Client: The target is a DUF4125 domain-containing protein from Synergistaceae: MRARAPRTPRRGALVVRRPVPRRAGGRDDAAHKKRIPAETQRNGGMTMKELIKEIIALEWAFFDKVQNEGGRADCQDDFRTFEIMRGSQYEAWDEATLESWRDDLEAAKAEGRNPLAEKYGYMMIIDAPEENRALAAMLPPVSEEKKNLAREITKRLAPQNAAFAARYPLLAAHARPLSGAGGECTSIETYQTGELWTYSERTLRLLAARVSELEARGESYAELVIENGLKRRGFAGLAHAEEILRTRRAGD

The starting minibinder is: MESLEELVKRIKKLFAEMKEELAALASDDDDDDDDDDDEIEEIRKKMKKYSKKFSKIVKEIDNDNDEEAEIILYFAHEHLWDMFMSRF

Computed backbone of the complex, before any changes:
Amino acid sequence: MRARAPRTPRRGALVVRRPVPRRAGGRDDAAHKKRIPAETQRNGGMTMKELIKEIIALEWAFFDKVQNEGGRADCQDDFRTFEIMRGSQYEAWDEATLESWRDDLEAAKAEGRNPLAEKYGYMMIIDAPEENRALAAMLPPVSEEKKNLAREITKRLAPQNAAFAARYPLLAAHARPLSGAGGECTSIETYQTGELWTYSERTLRLLAARVSELEARGESYAELVIENGLKRRGFAGLAHAEEILRTRRAGD
Amino acid sequence: MESLEELVKRIKKLFAEMKEELAALASDDDDDDDDDDDEIEEIRKKMKKYSKKFSKIVKEIDNDNDEEAEIILYFAHEHLWDMFMSRF
Repeated sequence: MRARAPRTPRRGALVVRRPVPRRAGGRDDAAHKKRIPAETQRNGGMTMKELIKEIIALEWAFFDKVQNEGGRADCQDDFRTFEIMRGSQYEAWDEATLESWRDDLEAAKAEGRNPLAEKYGYMMIIDAPEENRALAAMLPPVSEEKKNLAREITKRLAPQNAAFAARYPLLAAHARPLSGAGGECTSIETYQTGELWTYSERTLRLLAARVSELEARGESYAELVIENGLKRRGFAGLAHAEEILRTRRAGD
Repeated sequence: MESLEELVKRIKKLFAEMKEELAALASDDDDDDDDDDDEIEEIRKKMKKYSKKFSKIVKEIDNDNDEEAEIILYFAHEHLWDMFMSRF
């Protein structure tokens, strides 16, 4: 589960918030504001937090059903970790992108597809296309338009991932490598591409616009995802976690 | 007690061992029915073995109740998930 672009350097948790970082922390809308006025309710009155929980629940049902050659994996029984990792990504999205992805998940369910299984399959064929030709024939084909849309997004994310690794090298040492196939673990580039290929073209366009919007505000999508995950684990943000690692390394 | 650096190295080594072992099983794929069932069962045994080893290491990290360990664990889950979920 790595659609969360974890490689974004940043200074302190509050620096990415605008106009007041705590207001941007409205990623947990139900906790910080009055209920949505009746005249402005959206699609049955869902808050952003409720929409994220719905998406995570849909994804968990798909994840629970992924069939591996080695049988059921232990991670398929760890909802708490799943919720943290997926929630960290979705807290960085806007409502329009979330609604579009939710609709994609519902459409896949109706069609008998499993986007979570497809994601891992795409990661395998990206890294080892010759070895996975049979698998590629079993996955939904990815149109050239989708590949182009996904490439446009990863092209924007790549420098964000690199900047994260430069700003937070101790955190980055434990994260995925930026690129490359055949290493010990999947690169950020491969993971992101594989997940993006599971989105509809509409969701890809909306996510691309969201990433650009964040950039226009001086924010990094990649950093937000990692910071959201660290905050869900109880840390104050990227700088806090990096300092913890730095202090422990110096004390050794 | 094993240092956090040593635990991270053990996790990375187990990933490498598991990846190599699963690749060897997959590359020996013939289309004989009986061989296919035996190969899949062998993969399941290997996955269960490595899953238990990883779970033990993660539990050791959790038992330290250490802020550094929690950060490492956050990233370690991504590696574990890739390895276990990339074997369709």

Consultant: None of these binders has been made or assayed; structures and binding effects alike are predictions.

Client: What does binder mutation E39->R do?

Consultant: E39, in helix 2, has no lasting target contact. The predicted effect is strongly positive, and this candidate becomes the parent sequence. R39 finds no steady partner either, so its own contacts don't explain the gain. Elsewhere, binder K12 and A16 now meet target E184.

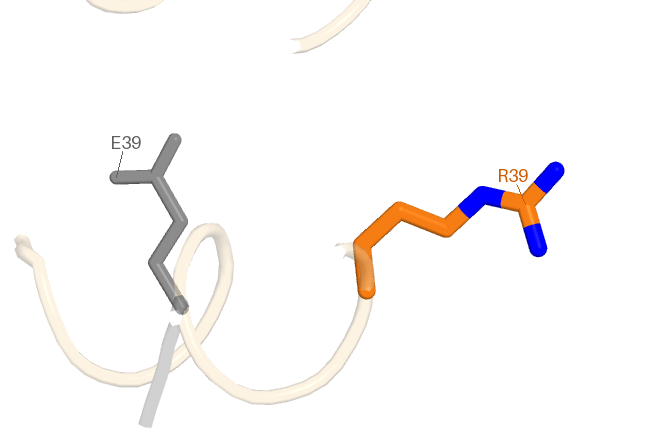
E39->R, with the old binder overlaid on the new pose: old side chain gray, new orange, and target residues, otherwise blue, too distant to draw. Here and below, any dashes link polar atoms that lie close in one sampled model; the text goes by what most predictions agree on, which may be fewer bonds.

Client: What about D82->F?

Consultant: D82, in helix 3, touches target M123 and forms a salt bridge with target R176. The predicted effect is strongly negative, so D82 stays. Phenylalanine reaches target M123, M124, T186 and Y191, but the binder shifts. The extra packing probably cannot repay the lost charge pairing.

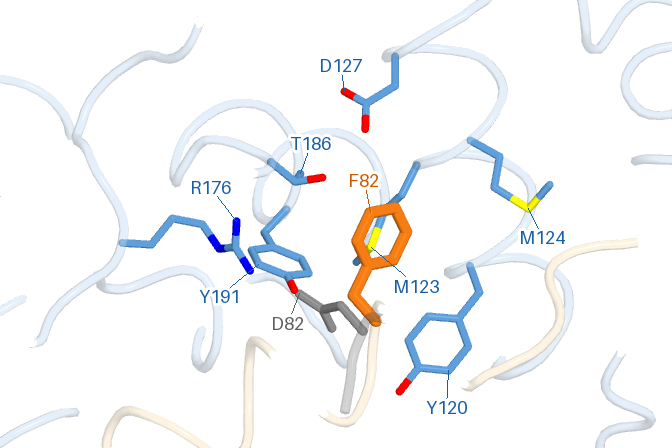
D82->F beside target M123, M124, R176, T186 and Y191.

Client: And D62->S, L73->A and H77->M together?

Consultant: D62 in helix 2 grazes target R80. In helix 3, L73 brushes target R233, while H77 hydrogen-bonds to that arginine and rests against target T81. This candidate has a strongly negative predicted effect and is dropped. M77 keeps the packing but loses the hydrogen bond, and the pose moves. That polar link may matter, though no mutation is isolated.

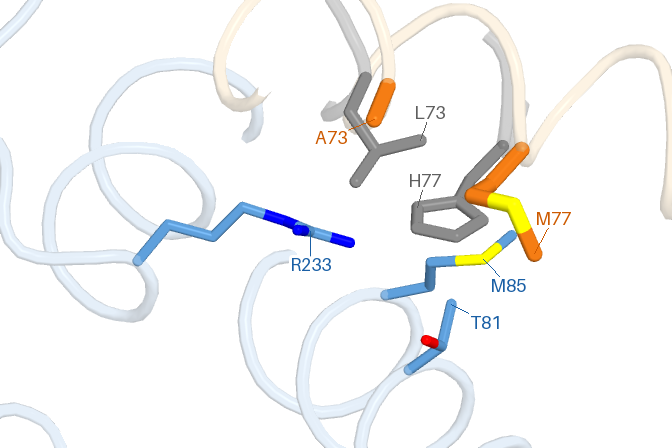
H77->M and L73->A with target T81, M85 and R233.

Client: How do D28->A, H77->Q and S86->M fare?

Consultant: Loop residue D28 has no steady partner, H77 meets target T81 and R233, and S86, just beyond helix 3, skims target N68 and M124. The predicted effect is positive, giving a new parent sequence. Q77 preserves the hydrogen bond to target R233, and in a shifted pose M86 nestles against target Y120, M123, M124 and T186. Covering that largely hydrophobic patch plausibly helps, but the credit belongs to the set.

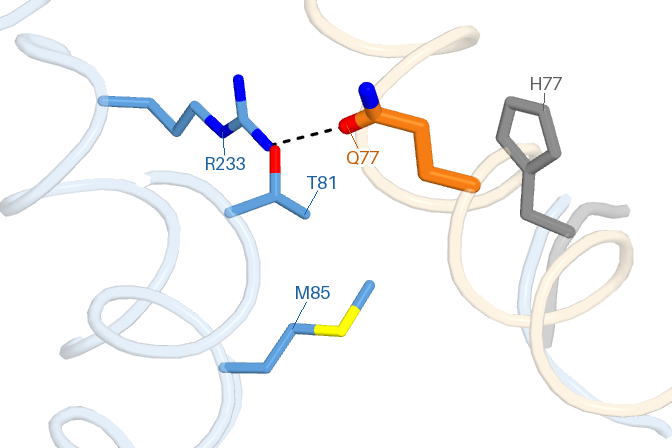
H77->Q near target T81, M85 and R233.

Client: What happens with S55->K and Y74->M?

Consultant: S55 in helix 2 currently holds no stable contact; Y74 in helix 3 lies against target G229 and R233. Together their predicted effect is positive, and both enter the parent sequence. K55 forms a salt bridge with target D74, while M74 meets target L230 and R233. The charge pair, the flexible hydrophobic side chain, or both could be responsible.

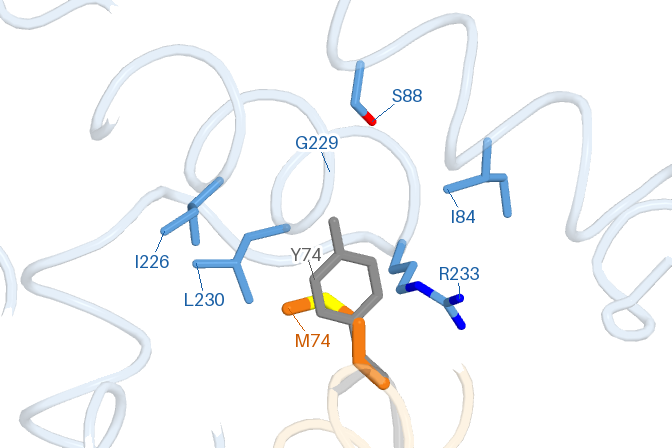
Y74->M among target I226, G229, L230 and R233.

Client: What about S51->G, H79->K and R87->N?

Consultant: S51 in helix 2 hydrogen-bonds to target D74. H79 in helix 3 hydrogen-bonds to the backbone of target H174 and touches target A175, R176 and C185. R87, in the tail, brushes target N68, E69 and M124. The predicted effect is negative, so none is kept. K79 gains a salt bridge with target E184 but leaves target A175, and G51 loses serine's hydrogen bond. These losses may outweigh the new pairing.

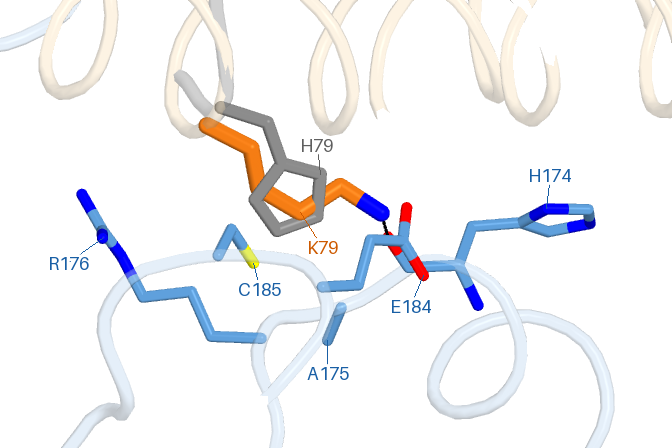
H79->K with target H174, A175, R176, E184 and C185.

Client: And R39->K with E67->Q?

Consultant: R39 by now forms a salt bridge with target E69, and E67 in helix 3 grazes target F235. Here the predicted effect is negative, and the parent sequence stands. K39 retains the bridge, and Q67 lightly touches target F235 and I244. Binder S3 leaves target D252, but the contacts offer no clear explanation.

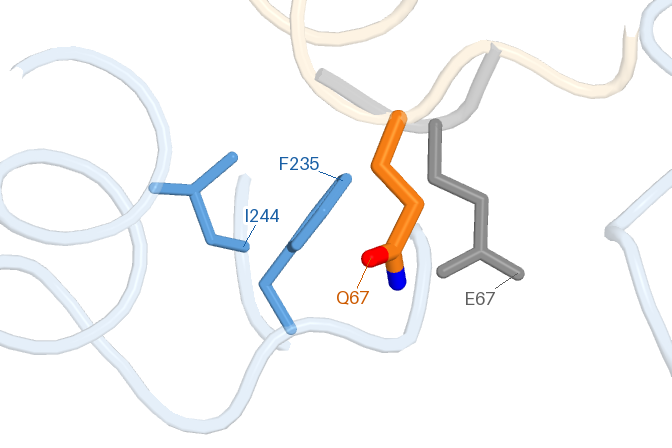
E67->Q beside target F235 and I244.

Client: What comes of I71->Y, Q77->W and F88->M?

Consultant: I71 in helix 3 sits among target F235, A241, I244 and L245. Q77 hydrogen-bonds to target R233, and terminal F88 rests on target G121 and L135. The predicted effect is strongly negative; the candidate is set aside. Y71 trades target A241 and I244 for L171 and L230, W77 abandons the hydrogen bond and touches target R11, and M88 adds target A117, Y120 and M124. The bulky rings may fit poorly, though the mutations' effects cannot be separated.

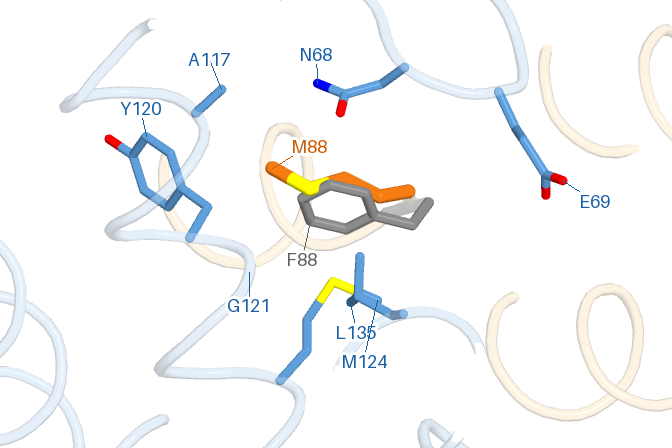
F88->M among target A117, Y120, G121, M124 and L135.

Client: How about I43->E, R87->K and F88->L?

Consultant: I43 in helix 2 lies against target E69 and G70, R87 skims target N68, E69 and M124, and F88 contacts target G121 and L135. A strongly negative predicted effect rules this candidate out. K87 settles against target N68 and E69, but E43 brings a negative charge near that glutamate, and L88 has no steady contact. Repulsion and lost aromatic packing are both plausible causes.

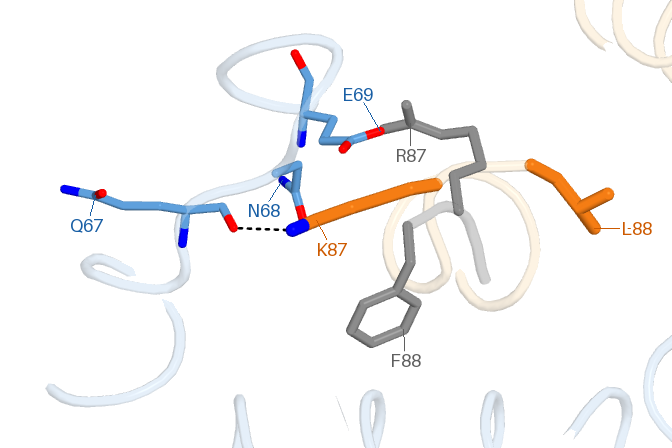
F88->L and R87->K near target Q67, N68 and E69, with the old binder overlaid on the new pose.

Client: What does L4->G do?

Consultant: L4 in helix 1 leans on target R248, and its backbone hydrogen-bonds to target D252. The predicted effect is roughly neutral, and L4 stays. Glycine loses these contacts, suggesting that they contribute little.

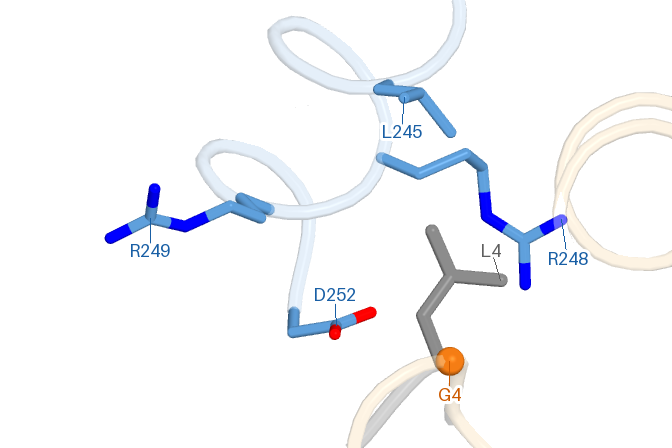
L4->G near target L245, R248, R249 and D252.

Client: And D34->L?

Consultant: D34 in helix 2 has no regular target partner. The predicted effect is negligible, leaving the parent sequence unchanged. Leucine finds no partner either, so this position probably matters little to the interface.

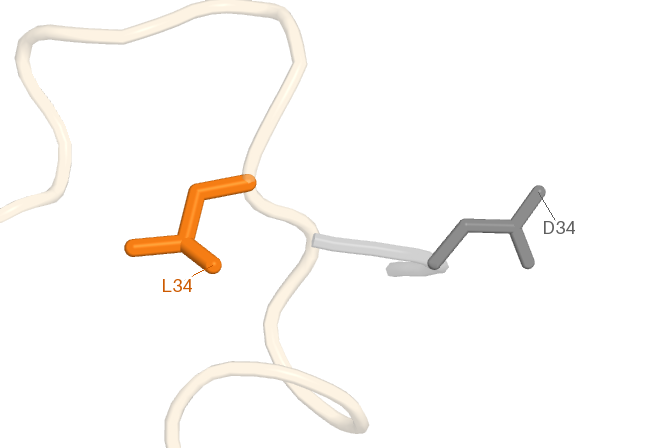
D34->L, with the old binder overlaid on the new pose and no target residue near enough to draw.

Client: What about H79->K, W81->M and R87->G?

Consultant: H79 meets target H174, A175, R176 and C185, and R87 grazes target N68, E69 and M124. W81 in helix 3 nests among target F63, C75, D78, T81, F82 and M85. The predicted effect is negative, and nothing carries forward. The pose shifts, K79 again pairs with target E184, G87 makes glancing contact, and M81 retains only target F63, C75 and M85. Methionine may underfill the pocket, though the other mutations could contribute.

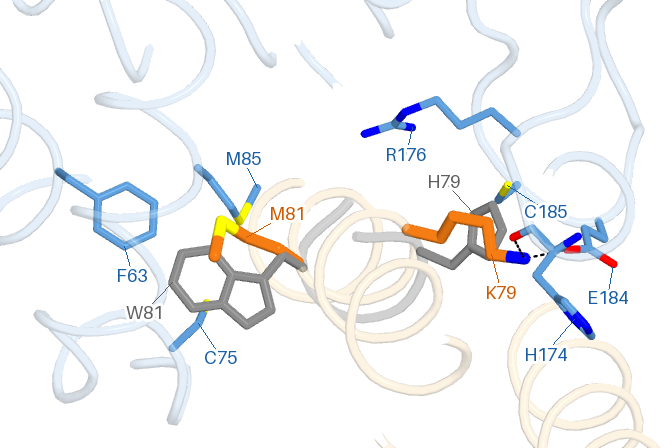
W81->M and H79->K with target F63, C75, M85, H174, R176 and E184.

Client: How do E67->L and E68->H compare?

Consultant: At the start of helix 3, E67 brushes target F235, while E68 touches target I244 and forms a salt bridge with target R248. Their replacement has an essentially neutral predicted effect and is not kept. L67 rests against target F235 and I244; H68 loses the bridge but hydrogen-bonds to the backbone of target I244 and T247. Gains and losses may cancel.

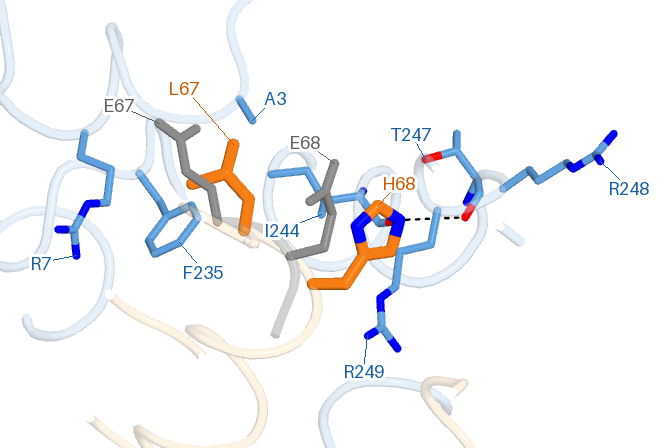
E68->H and E67->L beside target F235, I244, T247, R248 and R249.

Client: And M47->R, F75->M and M85->R?

Consultant: M47 in helix 2 touches target A73. In helix 3, F75 sits against target L171, H174, A175 and I226, and binder M85 against target F63, V66, C75, Q76 and Y120. The predicted effect is strongly negative, so the parent sequence holds. In a shifted pose, R47 only skims target N68 and G70, M75 swaps target A175 for F164, and R85 leaves the pocket to pair with target E69. That largely nonpolar pocket probably disfavors charge, although this mutation is not isolated.

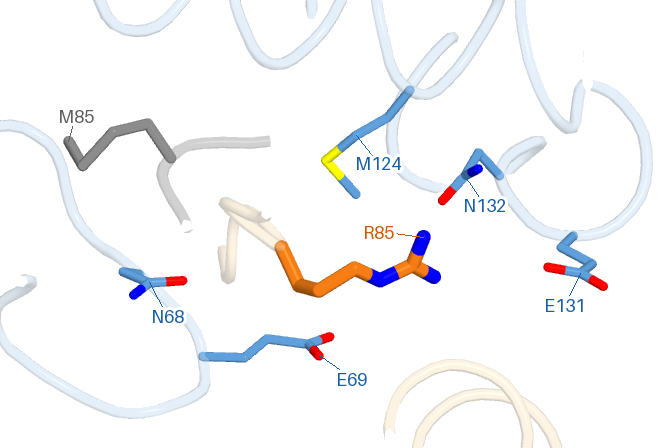
M85->R near target N68, E69 and M124, with the old binder overlaid on the new pose.

Client: What does D29->S do?

Consultant: D29 lies in a loop without lasting target contact. The predicted effect is about neutral, and D29 remains. Serine is equally unengaged, which likely explains it.

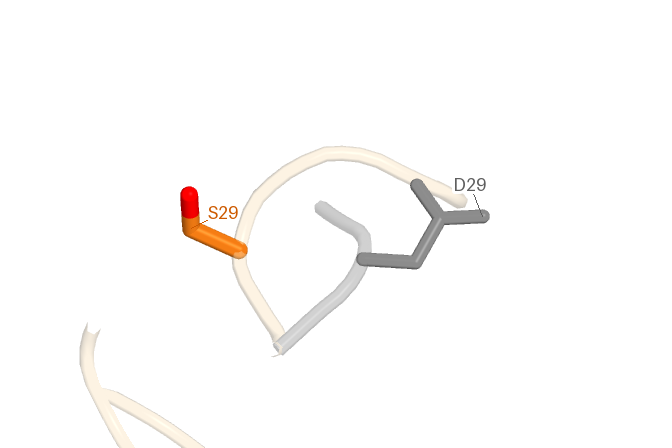
D29->S, with the old binder overlaid on the new pose and no target residue within drawing range.

Client: Which candidate is best overall?

Consultant: The one carrying D28->A, E39->R, S55->K, Y74->M, H77->Q and S86->M. Its predicted effect relative to the start is strongly positive, with a confidently modelled interface: MESLEELVKRIKKLFAEMKEELAALASADDDDDDDDDDRIEEIRKKMKKYSKKFKKIVKEIDNDNDEEAEIILMFAQEHLWDMFMMRF

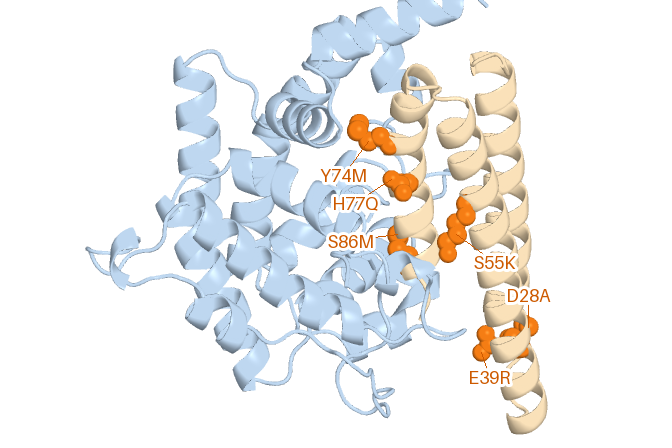
The final complex, with the target pale blue, the binder pale orange and mutated side chains as orange spheres.

Client: What does this target want from a binder?

Consultant: The predictions favor hydrophobic packing from the binder's helix 3 and tail: branched I71, aromatic F75, W81 and F88, and flexible M74, M85 and M86. Around these, they favor matched polar partners: acidic E78 and D82 for target R176, a hydrogen-bonding residue at 77 for target R233, and H79 for the backbone of target H174. Helix 2 offers S51 and K55 to target D74, and R39 to target E69.

They disfavor trading binder D82's charge for a hydrophobic ring. Less certainly, since these mutations come in groups, they disfavor large aromatics at binder positions 71 and 77, a smaller residue at 81, an acid at 43, arginine at 85 and leucine at 88. Binder positions 4, 29, 34, 67 and 68 appear more tolerant, and extra contacts alone do not ensure better predicted binding.